The starting design was a 121-residue nanobody that sat against an anti-sigma factor antagonist from Actinomycetes, holding it through CDR2 and CDR3.

Target sequence: MKQLQQRTTYVQSIPVVSLSGEIDMMSSAPVTSNLAALLDRKPPALVVDLREVRFFGSGGIRTLVETQNTADELGVRFGVVSDSRIVLRPLQMTAVDQLLLIFGSVDNAVTALANTR

Starting nanobody: EVQLVESGGGLVQPGGSLTLSCAASGFTFSDRSMAWYRQAPGKKRELVAGINIAGIARYADSVKGRFTISRDNAKNSVYLQMNSLRAEDTAVYYCAASPTSVFRPDRMDYWGQGTLVTVSS

Modelled complex:
Amino acid sequence: MKQLQQRTTYVQSIPVVSLSGEIDMMSSAPVTSNLAALLDRKPPALVVDLREVRFFGSGGIRTLVETQNTADELGVRFGVVSDSRIVLRPLQMTAVDQLLLIFGSVDNAVTALANTR
Amino acid sequence: EVQLVESGGGLVQPGGSLTLSCAASGFTFSDRSMAWYRQAPGKKRELVAGINIAGIARYADSVKGRFTISRDNAKNSVYLQMNSLRAEDTAVYYCAASPTSVFRPDRMDYWGQGTLVTVSS
Repeated sequence: MKQLQQRTTYVQSIPVVSLSGEIDMMSSAPVTSNLAALLDRKPPALVVDLREVRFFGSGGIRTLVETQNTADELGVRFGVVSDSRIVLRPLQMTAVDQLLLIFGSVDNAVTALANTR
Repeated sequence: EVQLVESGGGLVQPGGSLTLSCAASGFTFSDRSMAWYRQAPGKKRELVAGINIAGIARYADSVKGRFTISRDNAKNSVYLQMNSLRAEDTAVYYCAASPTSVFRPDRMDYWGQGTLVTVSS
């Protein structure tokens, strides 16, 4: 999994997982596991930042959908950050972009998700 | 202070065309998804078209192929080109902004005052 990197930081006590590189069927499982582990701690919200992702395939879509489903089950708000067509076009083509809260920046995501508590 | 100001509405014959404009101020325009909604008398407000921050458009089935949404981030403006207008397109048209990619009315945090489009022979 050397093509995908994950980094977790915290903004206003919200974990922000920044991904860089390529997310596909082969690289997505570690991401899904990390996000699920963070959700199990029941944080105020969870944010995934995809702005540095250079490839976003069906594995990435699956990861986001599964993470949203888990977040719903646990009562945790989940947000996605992307401003690029690399991520937004595949999500639009599958209509998954209407099932997720997708923001243009981490600041916008954190502001929106923190204010709804 | 946030403002969304629609313009370009009016009376037009069936088969005609109109261009609606929405000028935005008071927020970072490029960080928001923009949408056009419409509401006819006695009906619920409905999505007409949306355009996300990457410029990817989405349309209601009833307007596909006839309407085109576009945005100009340098002018803080969103547009709706309406062609082949029909009587059922008669409605008040609203510009709306969302911090997310979701085009549901409850996810819009800013709304314009609306501009009337009347399609009548």

All structures and binding effects described here came from computation, not measurement. Residues are numbered sequentially along each chain, not by an antibody scheme.

In CDR2, binder I53 rested on target D83, while binder A54 and I56 lay along the target helix carrying R85, L88, R89 and Q92. Binder R58 formed a salt bridge with target D97. In CDR3, binder S101 hydrogen-bonded to target D97, Q98 and I102, and binder V102 and F103 also met target Q98. Mutations always refer to the binder, and each trial was compared with the current lead, initially this design.

Trial 1 made R58T. Predicted affinity stood about level with that of the current lead, and the mutation was not kept. The short threonine gave up the salt bridge to target D97 and the packing on Q98, only grazing target Q92. The bridge apparently contributed little, as can happen when water competes for charged groups.

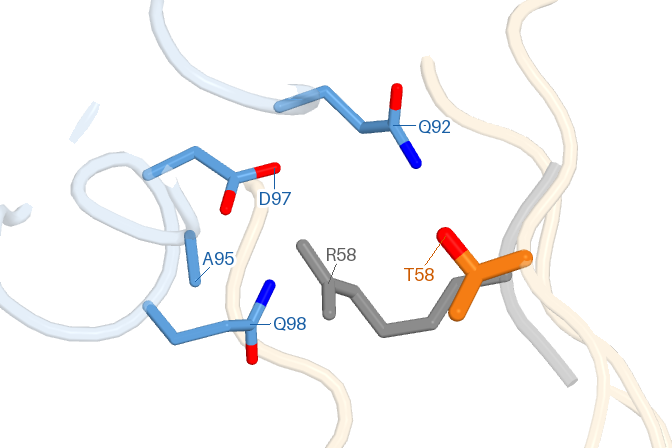
R58T near target Q92, D97 and Q98, with the old side chain gray, the new one orange and target residues blue. Only one of the repeated predictions is pictured each time, with dashes for its possible hydrogen bonds; the text follows the consensus of the predictions, so the two can differ.

Trial 2, I53V+P99A, was predicted to benefit binding and became the current lead. Binder V53 kept target D83 and added G104, while binder A99 packed against target F103, which proline had only brushed. Binder D31 also gained contacts with target G104, S105 and N108. The smaller residues may have let the loops settle closer, but neither was tested alone.

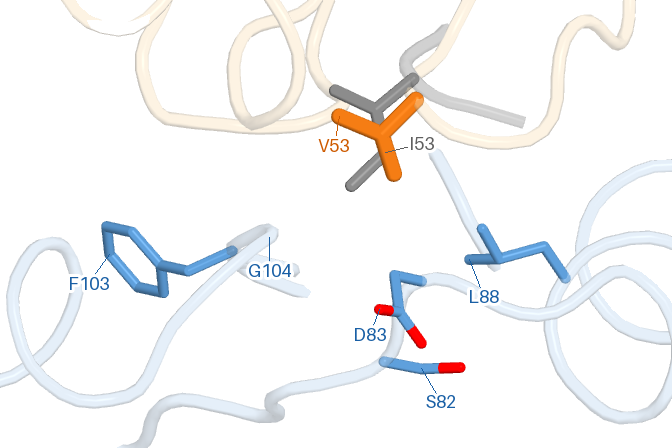
I53V beside target D83, F103 and G104.

Trial 3 made D31S+F103N, and the direction of predicted binding was steeply downward. Binder D31 had hydrogen-bonded to target S105 and N108, and the backbone of binder F103 to target Q98. The variant could not be placed reliably, so the contacts could not show which mutation did the harm.

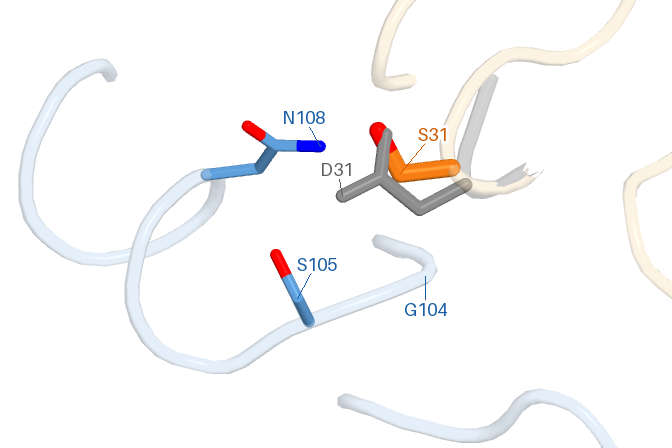
D31S laid onto the earlier design's pose, near target G104, S105 and N108.

In trial 4, the R58Q+V102W variant's modelled affinity was lower than the current lead's. Binder Q58 found no lasting contact. Where valine had leaned on target Q98, tryptophan lay on target L100 and L101 and made new hydrogen bonds, but binder S101 lost its bonds to target D97 and Q98. Since R58 had been replaceable, disruption by the bulky ring was a plausible, unproven cause.

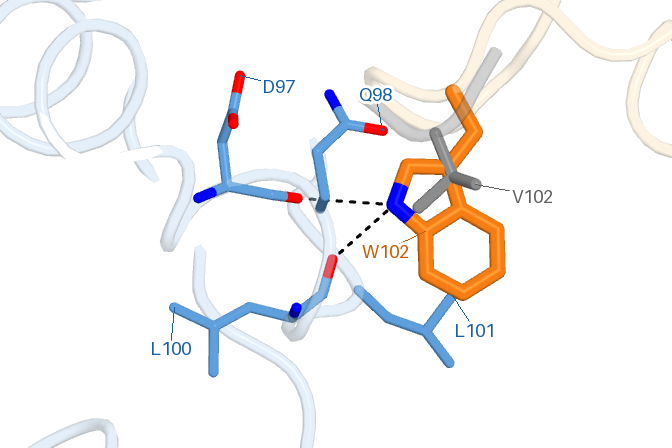
V102W among target D97, Q98, L100 and L101.

Trial 5 gave the D31F+A99V variant, expected to bind far less tightly than the current lead. No trustworthy pose emerged. Phenylalanine could not supply aspartate's side-chain hydrogen bonds to target S105 and N108, and valine may have crowded target F103, but the effects were not separated.

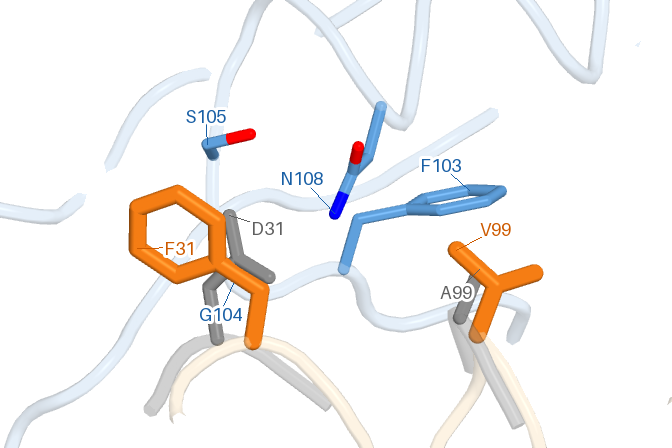
D31F+A99V near target F103, G104, S105 and N108.

Trial 6 made V53E. Computed affinity stood far below that of the current lead, and the binding arrangement was uncertain. Valine had nestled against target D83 and G104, so glutamate probably brought a longer, negatively charged side chain up against another acid.

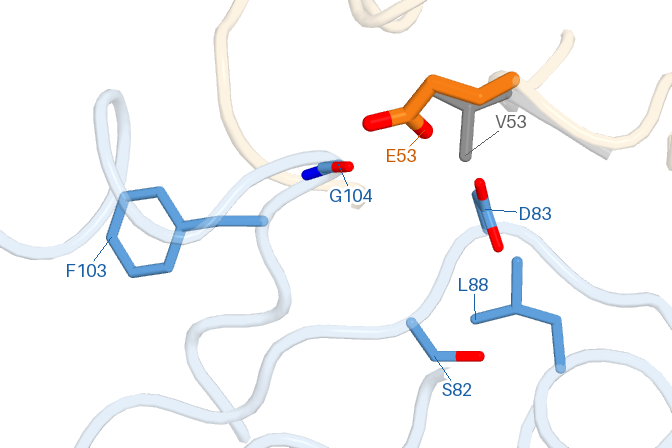
V53E laid onto the earlier design's pose, near target D83 and G104.

Trial 7, R32Q+A54Y, was predicted to be highly detrimental to binding. Binder R32 had only skimmed target N108, whereas binder A54 had fitted against target R85 and L88. Tyrosine may have been too large for that space, though a double mutant without a dependable pose could not establish this.

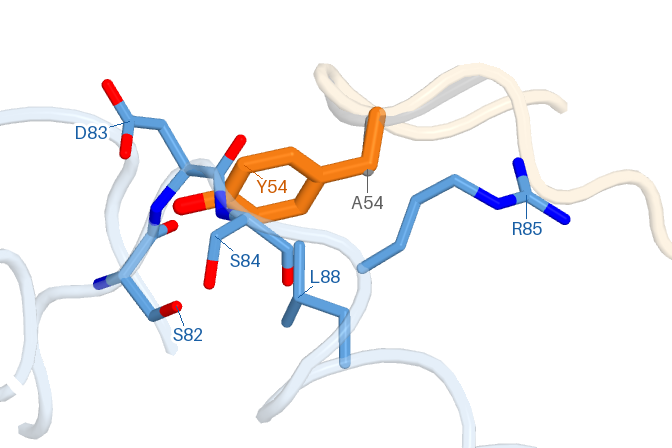
A54Y laid onto the earlier design's pose, near target S84, R85 and L88.

Trial 8 made I56F+R58Y, and predicted binding moved downward. Phenylalanine touched the same helix residues as isoleucine, and tyrosine replaced the salt bridge to target D97 with a hydrogen bond and packing. However, binder V53 lost target G104, and binder V102 and F103 lost target Q98. The two rings may have shifted the nanobody at the expense of these other contacts.

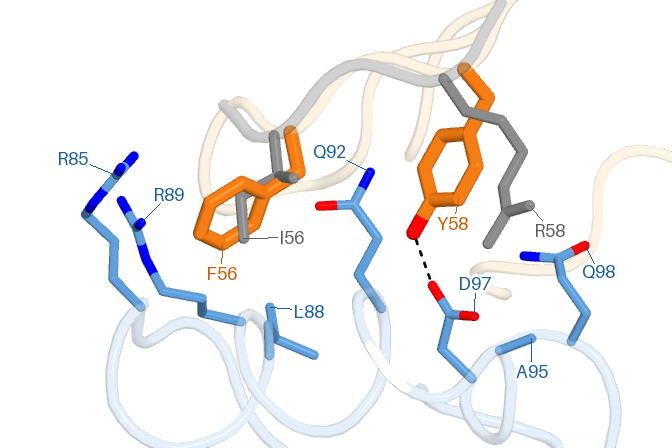
I56F+R58Y beside target R85, L88, R89, Q92 and D97.

In trial 9, the I56L variant's computed affinity was higher, making it the current lead. Leucine still covered target R85, L88 and R89 but no longer Q92, so the contacts alone did not explain the gain. Its branching may have better matched the nonpolar surface formed by target L88 and the arginine stems.

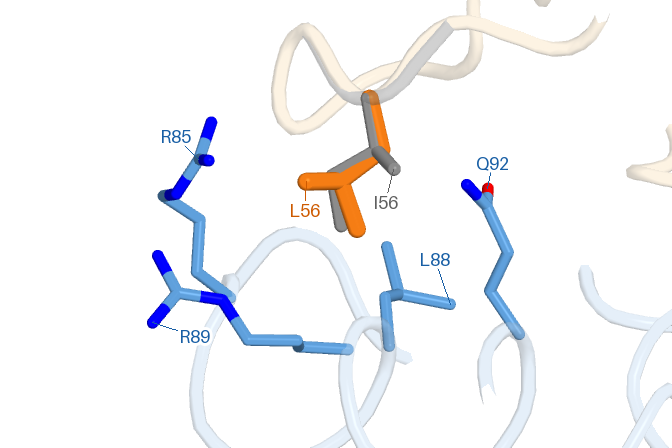
I56L against target R85, L88, R89 and Q92.

Trial 10 gave L56I+S101I, expected to bind much less tightly than the current lead. Binder I101 kept the backbone pairing with target I102 but, lacking a hydroxyl, lost the bond to the backbone of target D97. Binder positions 58, 101, 102 and 103 all let go of target Q98. Undoing I56L probably cost something, and the disturbed polar network plausibly added to it.

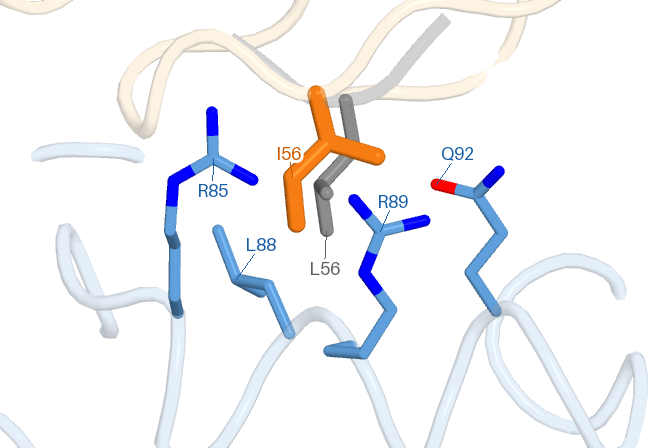
L56I against target R85, L88, R89 and Q92.

Trial 11 made S101T+V102I. Predicted affinity stood above that of the current lead, and both mutations were carried forward. Threonine preserved serine's hydrogen bonds and added packing against target I102, while the new isoleucine stayed on target Q98. The pair seemingly added nonpolar surface while sparing the polar network, though neither could be credited alone.

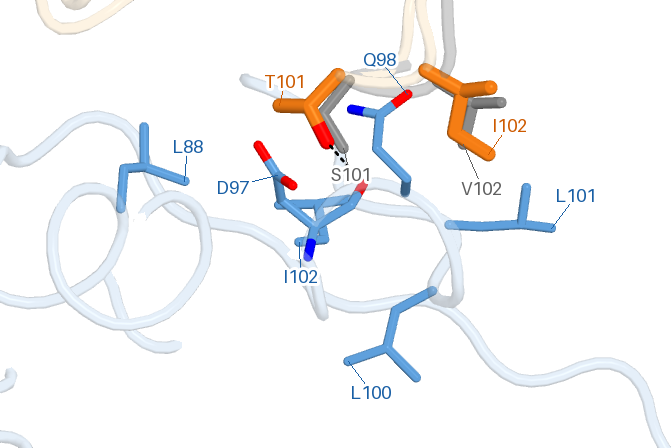
S101T+V102I among target D97, Q98, L101 and I102.

Trial 12, R32Y, was computed to be beneficial for binding and became the current lead. Tyrosine, like arginine, scarcely reached target N108, and binder D31 lost some contact with target G104, S105 and N108. The contacts therefore left this gain unexplained.

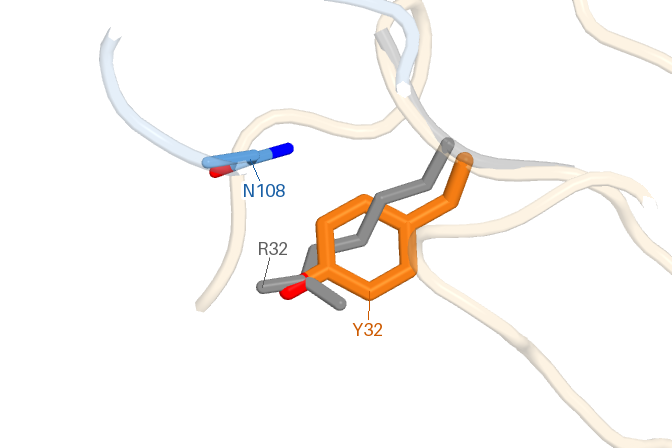
R32Y near target N108.

Trial 13 made N52W, and predicted binding turned sharply downward. Asparagine had only brushed target L88 and Q92, while tryptophan pressed on both and on D97. Binder A57 lost its backbone bond to target Q92, and binder R58 lost target D97 and Q98. The ring seemed to win its contacts by displacing its neighbours.

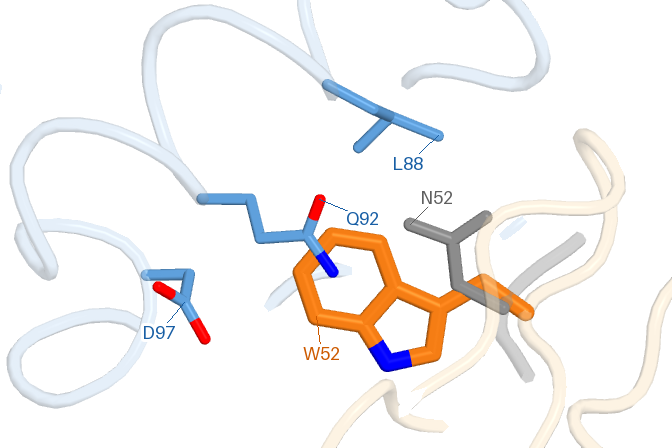
N52W beside target L88, Q92 and D97.

In trial 14, the L56E variant's modelled affinity was lower than the current lead's. Glutamate formed salt bridges with target R85 and R89 but left L88, and binder A54 lost its backbone bond to target R85. Charge pairing apparently did not repay the lost nonpolar fit and the cost of stripping water from an acid.

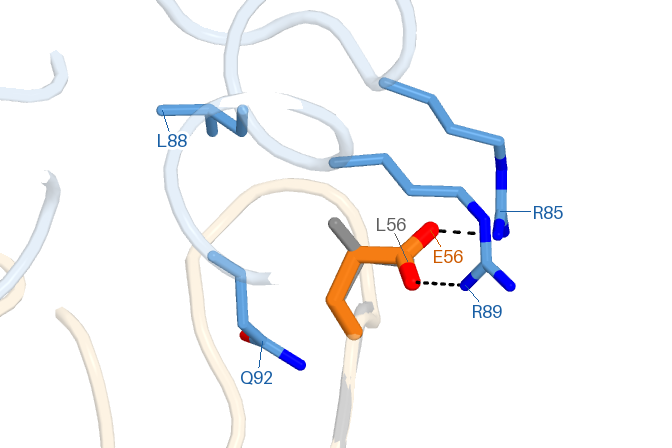
L56E against target R85, L88 and R89.

Trial 15 gave the F103D variant, expected to bind far less tightly than the current lead. The backbone bond from this position to target Q98 vanished, binder T101 lost its bonds to target D97 and Q98, and binder I102 slipped off Q98. Because phenylalanine had bonded through its backbone, its ring may have served to hold CDR3 in shape.

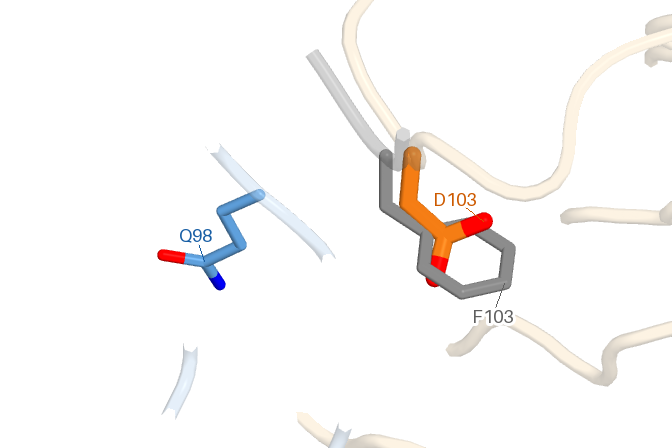
F103D near target Q98.

Trial 16 made T101Q. Computed affinity stood roughly level with that of the current lead, so threonine stayed. Glutamine exchanged the hydrogen bond to the backbone of target D97 for one to the backbone of target I102, keeping the position's other contacts. One polar bond apparently substituted for another.

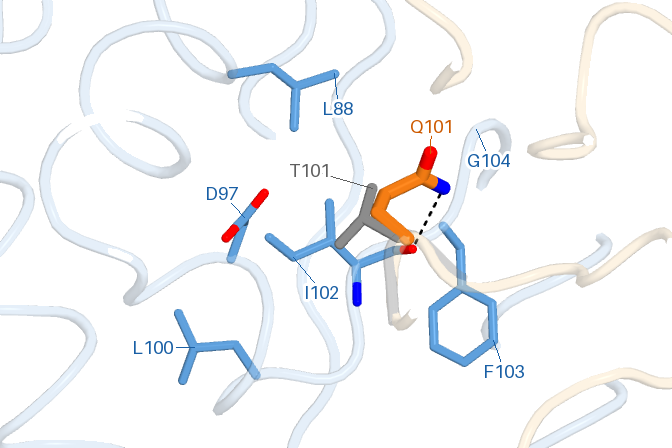
T101Q among target D97, L100 and I102.

The best design came from trial 12 and carried R32Y+I53V+I56L+P99A+S101T+V102I. It was predicted to bind far better than the start, with a confidently modelled interface.

Final nanobody: EVQLVESGGGLVQPGGSLTLSCAASGFTFSDYSMAWYRQAPGKKRELVAGINVAGLARYADSVKGRFTISRDNAKNSVYLQMNSLRAEDTAVYYCAASATTIFRPDRMDYWGQGTLVTVSS

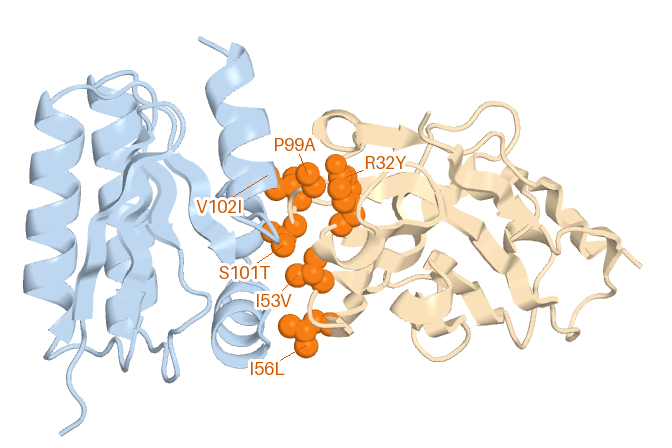
The whole final complex, with the target pale blue, the binder pale orange and side chains that differ from the start as orange spheres.

In CDR2, the predictions favored compact nonpolar side chains: binder V53 against target D83, binder A54 beside target R85, and binder L56 across target R85, L88 and R89. In CDR3, they favored a hydrogen-bonding residue at binder 101, its backbone paired with target I102, followed by an aliphatic residue and phenylalanine holding the loop against target Q98. The favored design also had a small A99 against target F103, a polar D31 toward target S105, and Y32, whose role was unclear. The salt bridge from binder R58 appeared optional.

The predictions disfavored acids at binder 53, 56 and 103, and tryptophan at 52. Less certainly, because these came in pairs, they argued against aromatic rings at binder 31, 54, 56, 58 and 102, and isoleucine at 101. Overall, they favored modest adjustments of shape that preserved the CDR3 hydrogen bonds around target Q98.